Researcher: This site sets nonpolar side chains beside acids and amides on a mostly helical surface, so a binder has to cover greasy patches without stranding polar groups away from water. The target is an orphan protein from Pseudoalteromonas, possibly one domain of it, and the binder is a 76-residue minibinder.

Target sequence: MTDIATQLANAPKHVQLAIDLIMLLEQHELAPNDVIAALDIVKADFIAKEKSAAVRNKNHITGSQSCSVES

Starting binder: SNAEEEEIRRLVTIFYNNGERIREAKKNGASPEEIQIFFLYQIRVFQTLMKEAKDEKIKEEVKKGFREIEKLVKQN

This is the structural model for those sequences.
């Protein structure tokens, strides 16, 4: 086993994901302000999804969902 | 091919640019946490270059550059 492969694999999952995203984005020569704008949209979408899940649980919705289980 | 050579050249540029970010961060007293993230990115780019580059001279120079950065990170 290699020390460097172990260091990367032992990093927190969100760090590993961020590193992969950074490499993906840098390979495409995107302008930094465009990347920032895109990531703001992604973050807002996941915040909204988290809030929707919390409201659904609080309202005690049984057997009925406003959204399908699509990925 | 020309596209494959350009992709390798871009990865080499990313590698050396991030190496310089690490050197500058150490010089300017950046936090260990920030330097560690830069170094994890260095590892990721290094692994990709070792897998994808075909030119042995490029691989040897990148290995040398990686060892220098690894030594620098460990000194602090």

Modeller: All structures and binding effects here are computed, not measured. Each mutant is made from and compared with the parent, meaning the best design so far.

Researcher: Tell me if Q47L compromises binding.

Modeller: It doesn't; it strengthens predicted binding. On binder helix 2, glutamine only grazes target A5 and L8, whereas leucine settles against target I4 and A5. A hydrocarbon probably suits this nonpolar patch better than an amide does. This mutant becomes the parent.

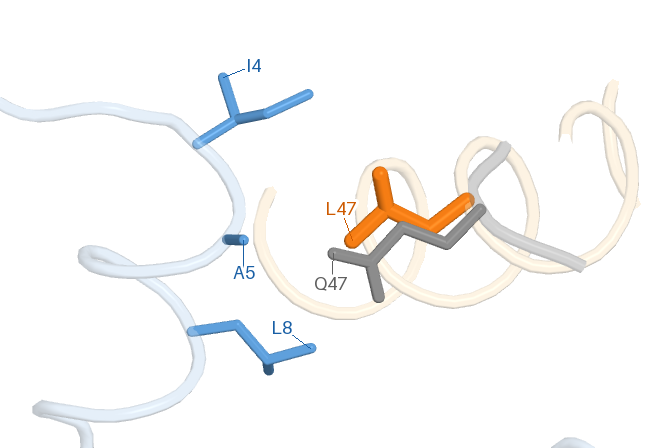
Q47L beside target I4, A5 and L8, with the old side chain gray, the new one orange and target residues blue. Each close-up shows one of several predicted models, with close polar atoms joined by dashes; the text counts only contacts that most of the models share.

Researcher: Quick check on E7A, R9A, I37F and K74R together: gain, loss, or wash?

Modeller: A predicted gain, and all four carry forward. On binder helix 2, I37 hardly reaches target I19, while the larger F37 covers target V15, I19 and I22. Binder position 7 gives up a faint contact with target Q27, and positions 9 and 74 have no stable contact before or after. The ring is a plausible cause, but no mutant isolates it.

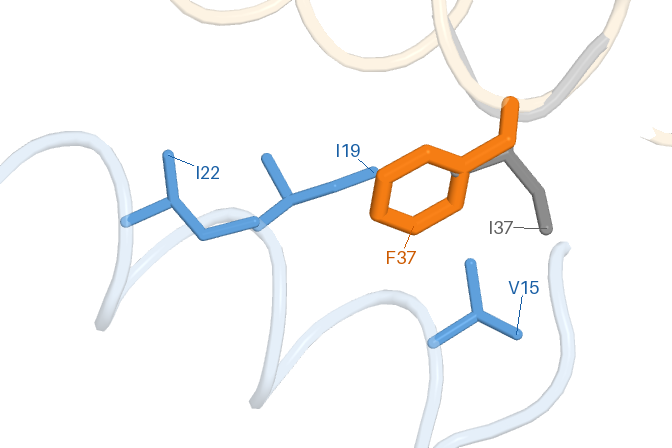
I37F with target V15, I19 and I22.

Researcher: Is the L40M version a better binder than the parent?

Modeller: No, it's predicted to be poorer. On binder helix 2, leucine rests against target Q7 and L8; methionine keeps L8 but trades Q7 for target A11. That exchange doesn't clearly explain the loss, though branched leucine may fit more snugly than a flexible chain.

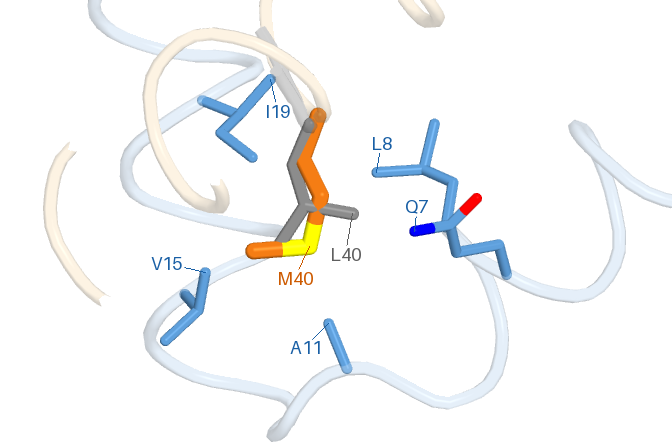
L40M with target Q7, L8, A11, V15 and I19.

Researcher: Does F46L make this a weaker binder?

Modeller: Yes, much weaker in the prediction. The ring on binder helix 2 lies against target I4, and leucine loses that contact. Binder I69 and E70 now meet target I4, and binder Y41 meets target I19, but these apparently cannot replace the ring.

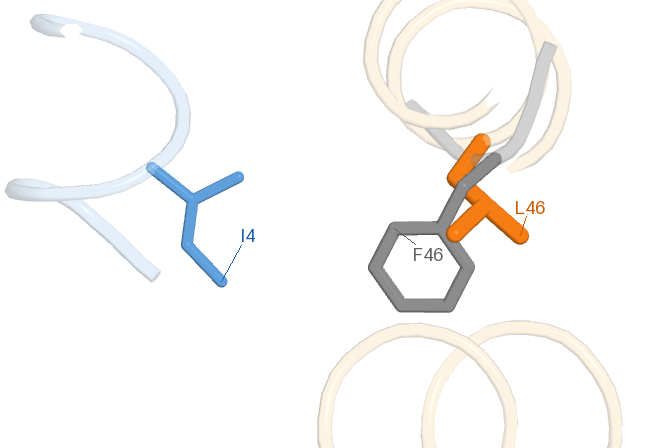
F46L with target I4.

Researcher: Tell me if combining Y41R, R44N, F46Y and E70D compromises binding.

Modeller: Yes, predicted binding is badly compromised. Binder R41 replaces a hydrogen bond to target E26 with a salt bridge and gains target I19, but no longer packs against M23 or E26. Binder N44 reduces the salt bridge with target D20 to a hydrogen bond. Binder Y46 adds target M1, D70 loses a light touch on target I4, and binder R10 lets go of target E29. The blame can't be assigned to any one substitution.

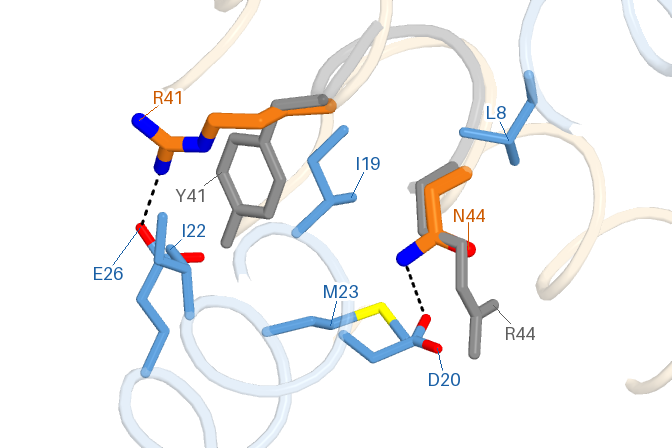
R44N and Y41R with target L8, I19, D20, I22, M23 and E26.

Researcher: I14V, Q36R, I43L and L47Q: gain, loss, or wash?

Modeller: A large predicted loss. On binder helix 1, V14 loses target Q27. On helix 2, L43 loses target L8, Q47 returns to glancing contacts, and position 36 still just skims target Q7. Binder F46 also comes off target I4. Thinner packing in several places is the likely cause.

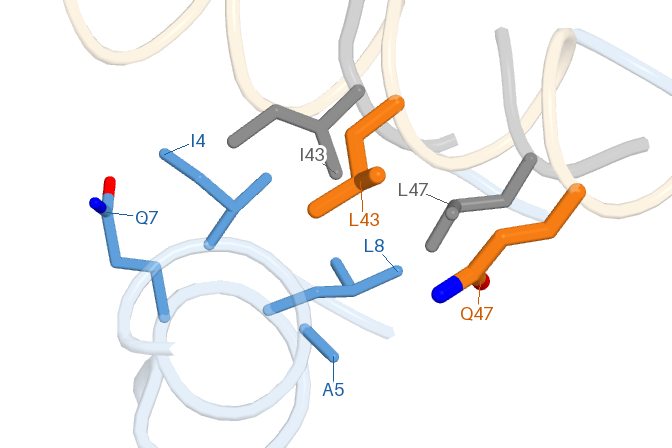
I43L and L47Q with target I4, A5, Q7 and L8.

Researcher: Does E33D give a better binder than the parent?

Modeller: No, they're predicted to be on par, so the parent stays. Neither acid at this helix 2 position holds a lasting contact with the target.

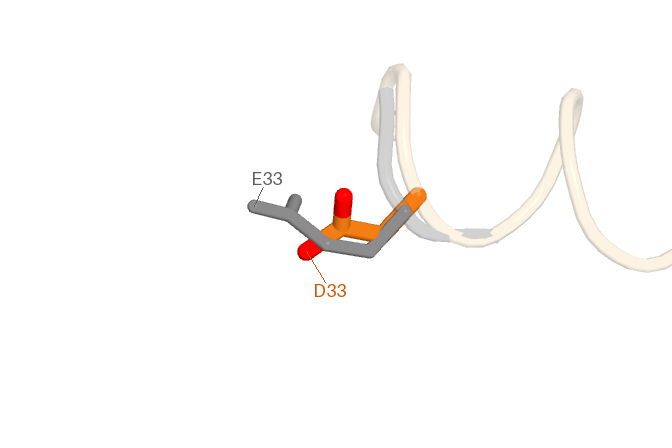
E33D, with no target residue close enough to draw.

Researcher: Does V45L weaken binding?

Modeller: No, modelled binding is about unchanged. Both side chains sit against target M23 from binder helix 2, so the extra carbon seems to add little. The parent keeps valine.

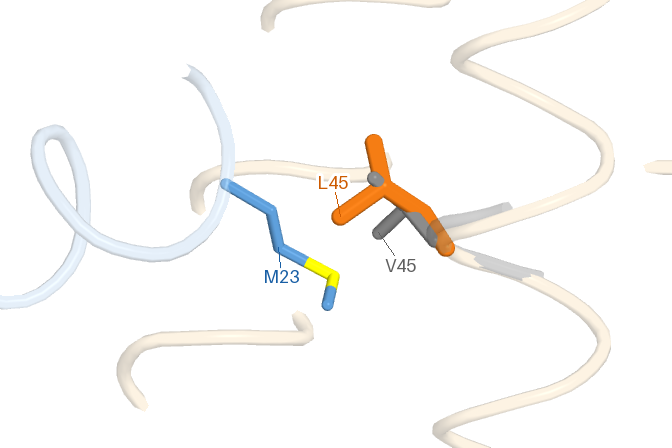
V45L with target M23.

Researcher: Tell me if R10H, I14N, R44L and V45I together compromise binding.

Modeller: Yes, severely, by the prediction. This mutant can't be placed reliably on the target, so its contacts are unknown. In the parent, binder R10 and R44 pair with target E29 and D20, binder I14 lies against target E26 and Q27, and binder V45 meets target M23. Removing both arginines while making position 14 polar plausibly costs too much.

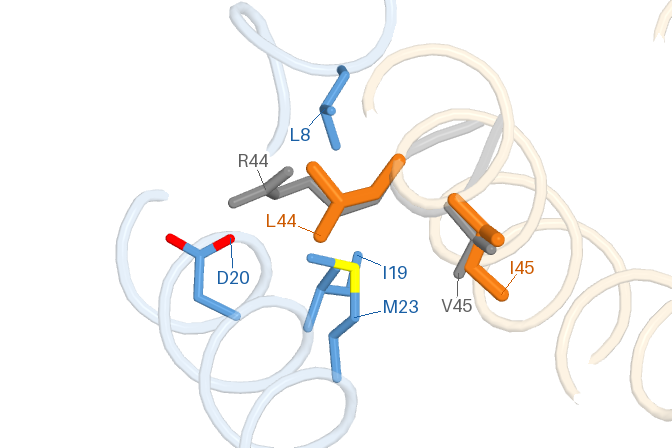
R44L and V45I laid onto the parent's pose, with target L8, I19, D20 and M23.

Researcher: Quick check on E52D: gain, loss, or wash?

Modeller: A predicted wash, and it isn't kept. The charge is preserved, and this helix 2 position doesn't steadily engage the target with either side chain.

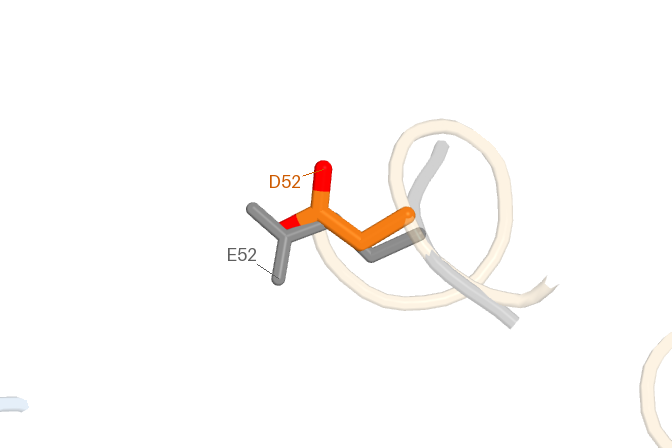
E52D, with no target residue near enough to show.

Researcher: Is the mutant with R10S, I14Y, I43S and T48Y a better binder than the parent?

Modeller: No, it's expected to be poorer. Binder S10 hydrogen-bonds to the target E26 backbone but forfeits the E29 salt bridge. Binder Y14 loses target Q27, and S43 loses target L8. In return, binder Y48 leans on target M23 and hydrogen-bonds to Q27, while binder A7, L11 and Q36 pick up target Q27, E26 and Q7, respectively. The new contacts seem not to repay those lost.

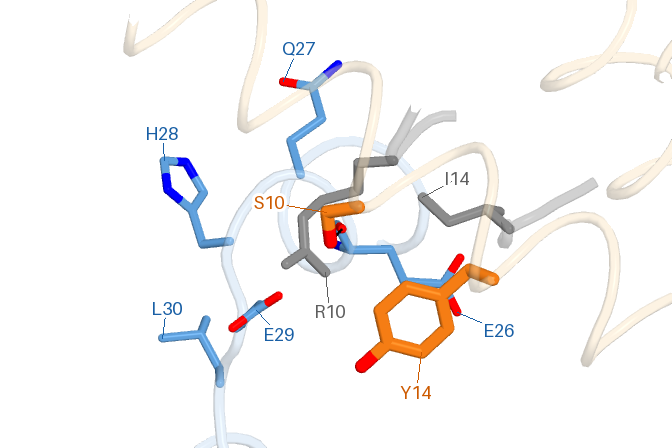
R10S and I14Y with target E26, Q27, H28, E29 and L30.

Researcher: Does N17R make this a weaker binder?

Modeller: No, computed binding is about the same, and the parent stays. On binder helix 1, asparagine has no stable target contact, while arginine forms a salt bridge with target E26. Perhaps the cost of ordering a long side chain and stripping water from the charges cancels the attraction.

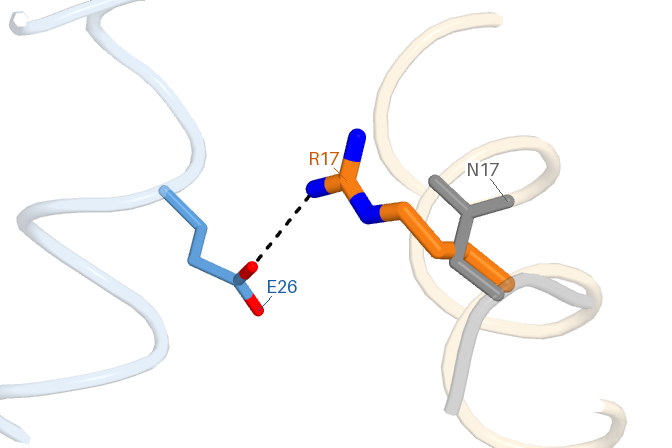
N17R with target E26.

Researcher: Tell me if I14N alone compromises binding.

Modeller: Yes, predicted binding falls sharply. Isoleucine on binder helix 1 nestles against target E26 and Q27, whereas asparagine offers only a hydrogen bond to E26. Binder L11 also loses its packing against target Q27, as does binder Y41 against target E26. Glutamate and glutamine have hydrocarbon stems, which isoleucine probably covers while supporting its neighbours.

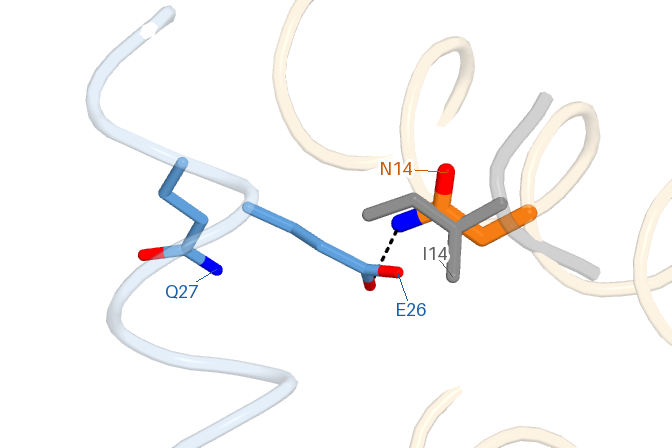
I14N with target E26 and Q27.

Researcher: R10H alone: gain, loss, or wash?

Modeller: A predicted loss. Histidine on binder helix 1 keeps target Q27 and hydrogen-bonds to the target E26 backbone, but arginine's salt bridge to E29 disappears. Binder V45 also leaves target M23. Shorter and mostly neutral, histidine is presumably a poor partner for that loop acid.

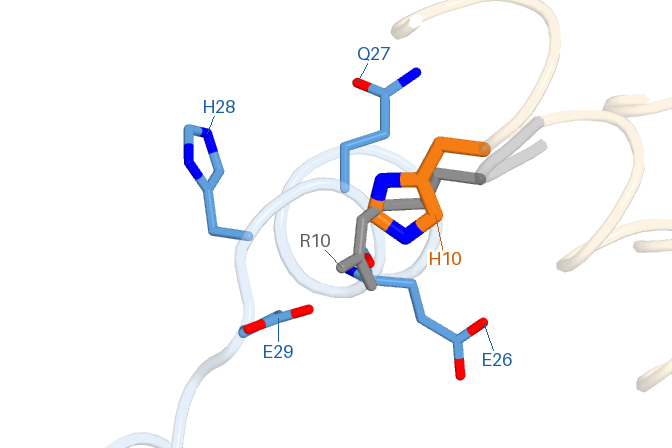
R10H with target E26, Q27, H28 and E29.

Researcher: Is the version with only I14Y a better binder than the parent?

Modeller: No, it's predicted to be far poorer. Tyrosine stays against target E26 and hydrogen-bonds to its backbone, but loses Q27, and binder Y41 again stops packing against E26. With I14N, this suggests the spot needs a compact nonpolar shape. The earlier combination containing I14Y suffers less, so its surroundings seem to matter.

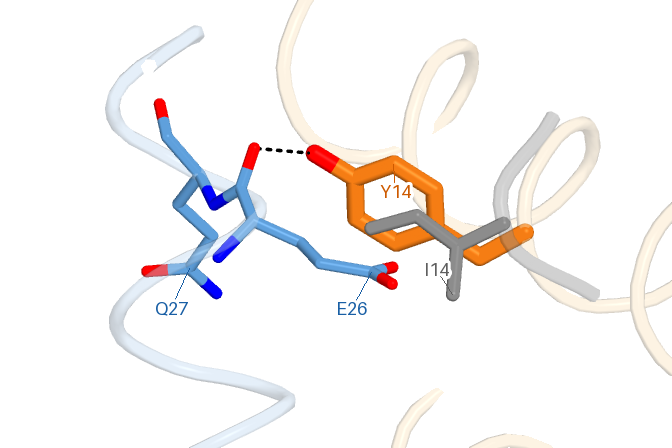
I14Y with target E26 and Q27.

Researcher: Do L11P, Q36K, F39Y and L40M together weaken binding?

Modeller: Yes, modelled binding is much weaker. Binder P11 loses leucine's contacts with target M23 and Q27, and binder I14 slips off Q27 too. On binder helix 2, positions 36 and 39 are marginal before and after, and M40 here retains target Q7 and L8. Proline may distort helix 1, but L40M is unfavorable alone, so the cause may be shared.

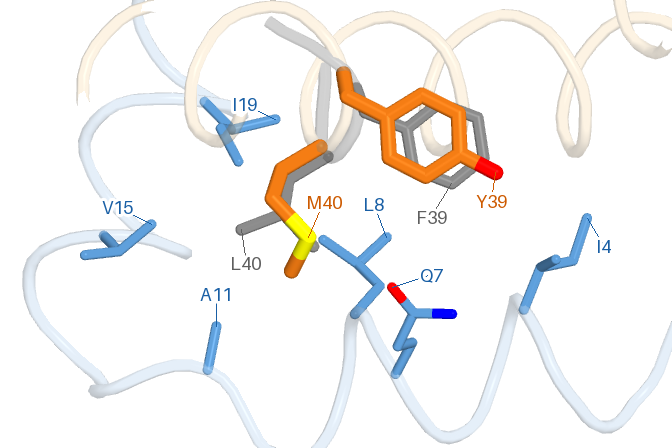
L40M and F39Y with target I4, Q7, L8, A11, V15 and I19.

Researcher: Tell me if L11A compromises binding.

Modeller: Yes, predicted binding is compromised. Leucine on binder helix 1 spans target M23 and Q27, while alanine only brushes Q27. Since alanine suits helices, the loss probably reflects missing bulk.

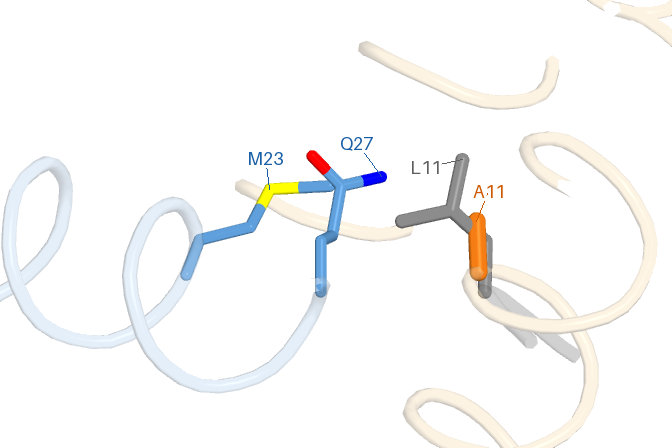
L11A with target M23 and Q27.

Researcher: Which design is best overall?

Modeller: The one carrying Q47L plus E7A, R9A, I37F and K74R. It is predicted to bind better than the start, and its interface is modelled with confidence.

Final binder: SNAEEEAIARLVTIFYNNGERIREAKKNGASPEEIQFFFLYQIRVFLTLMKEAKDEKIKEEVKKGFREIEKLVRQN

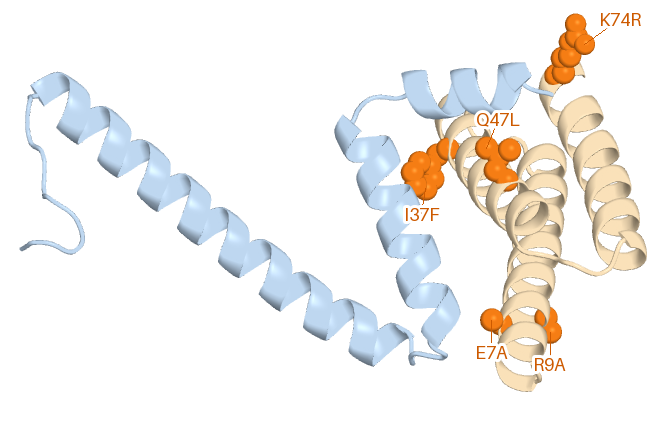
The final complex, with the target pale blue, the binder pale orange and side chains that differ from the start as orange spheres.

Researcher: What does this target want from a binder?

Modeller: The predictions favor well-fitted nonpolar side chains along binder helix 2: L47 and aromatic F46 against target I4, which binder F66 also meets, and L40 against target L8. Binder F37, Y41, I43 and R44 extend that face, with Y41 hydrogen-bonding to target E26 and R44 pairing with target D20, though the evidence for these comes from combined substitutions. On binder helix 1, they favor leucine's bulk at 11, isoleucine at 14 and arginine at 10 to reach target E29.

Conservative substitutions at binder positions 33, 45 and 52 are predicted to matter little, as is an added salt bridge from 17. The predictions argue against shrinking 11 or 46, placing methionine at 40, or trading the close packing at 14 for a hydrogen bond.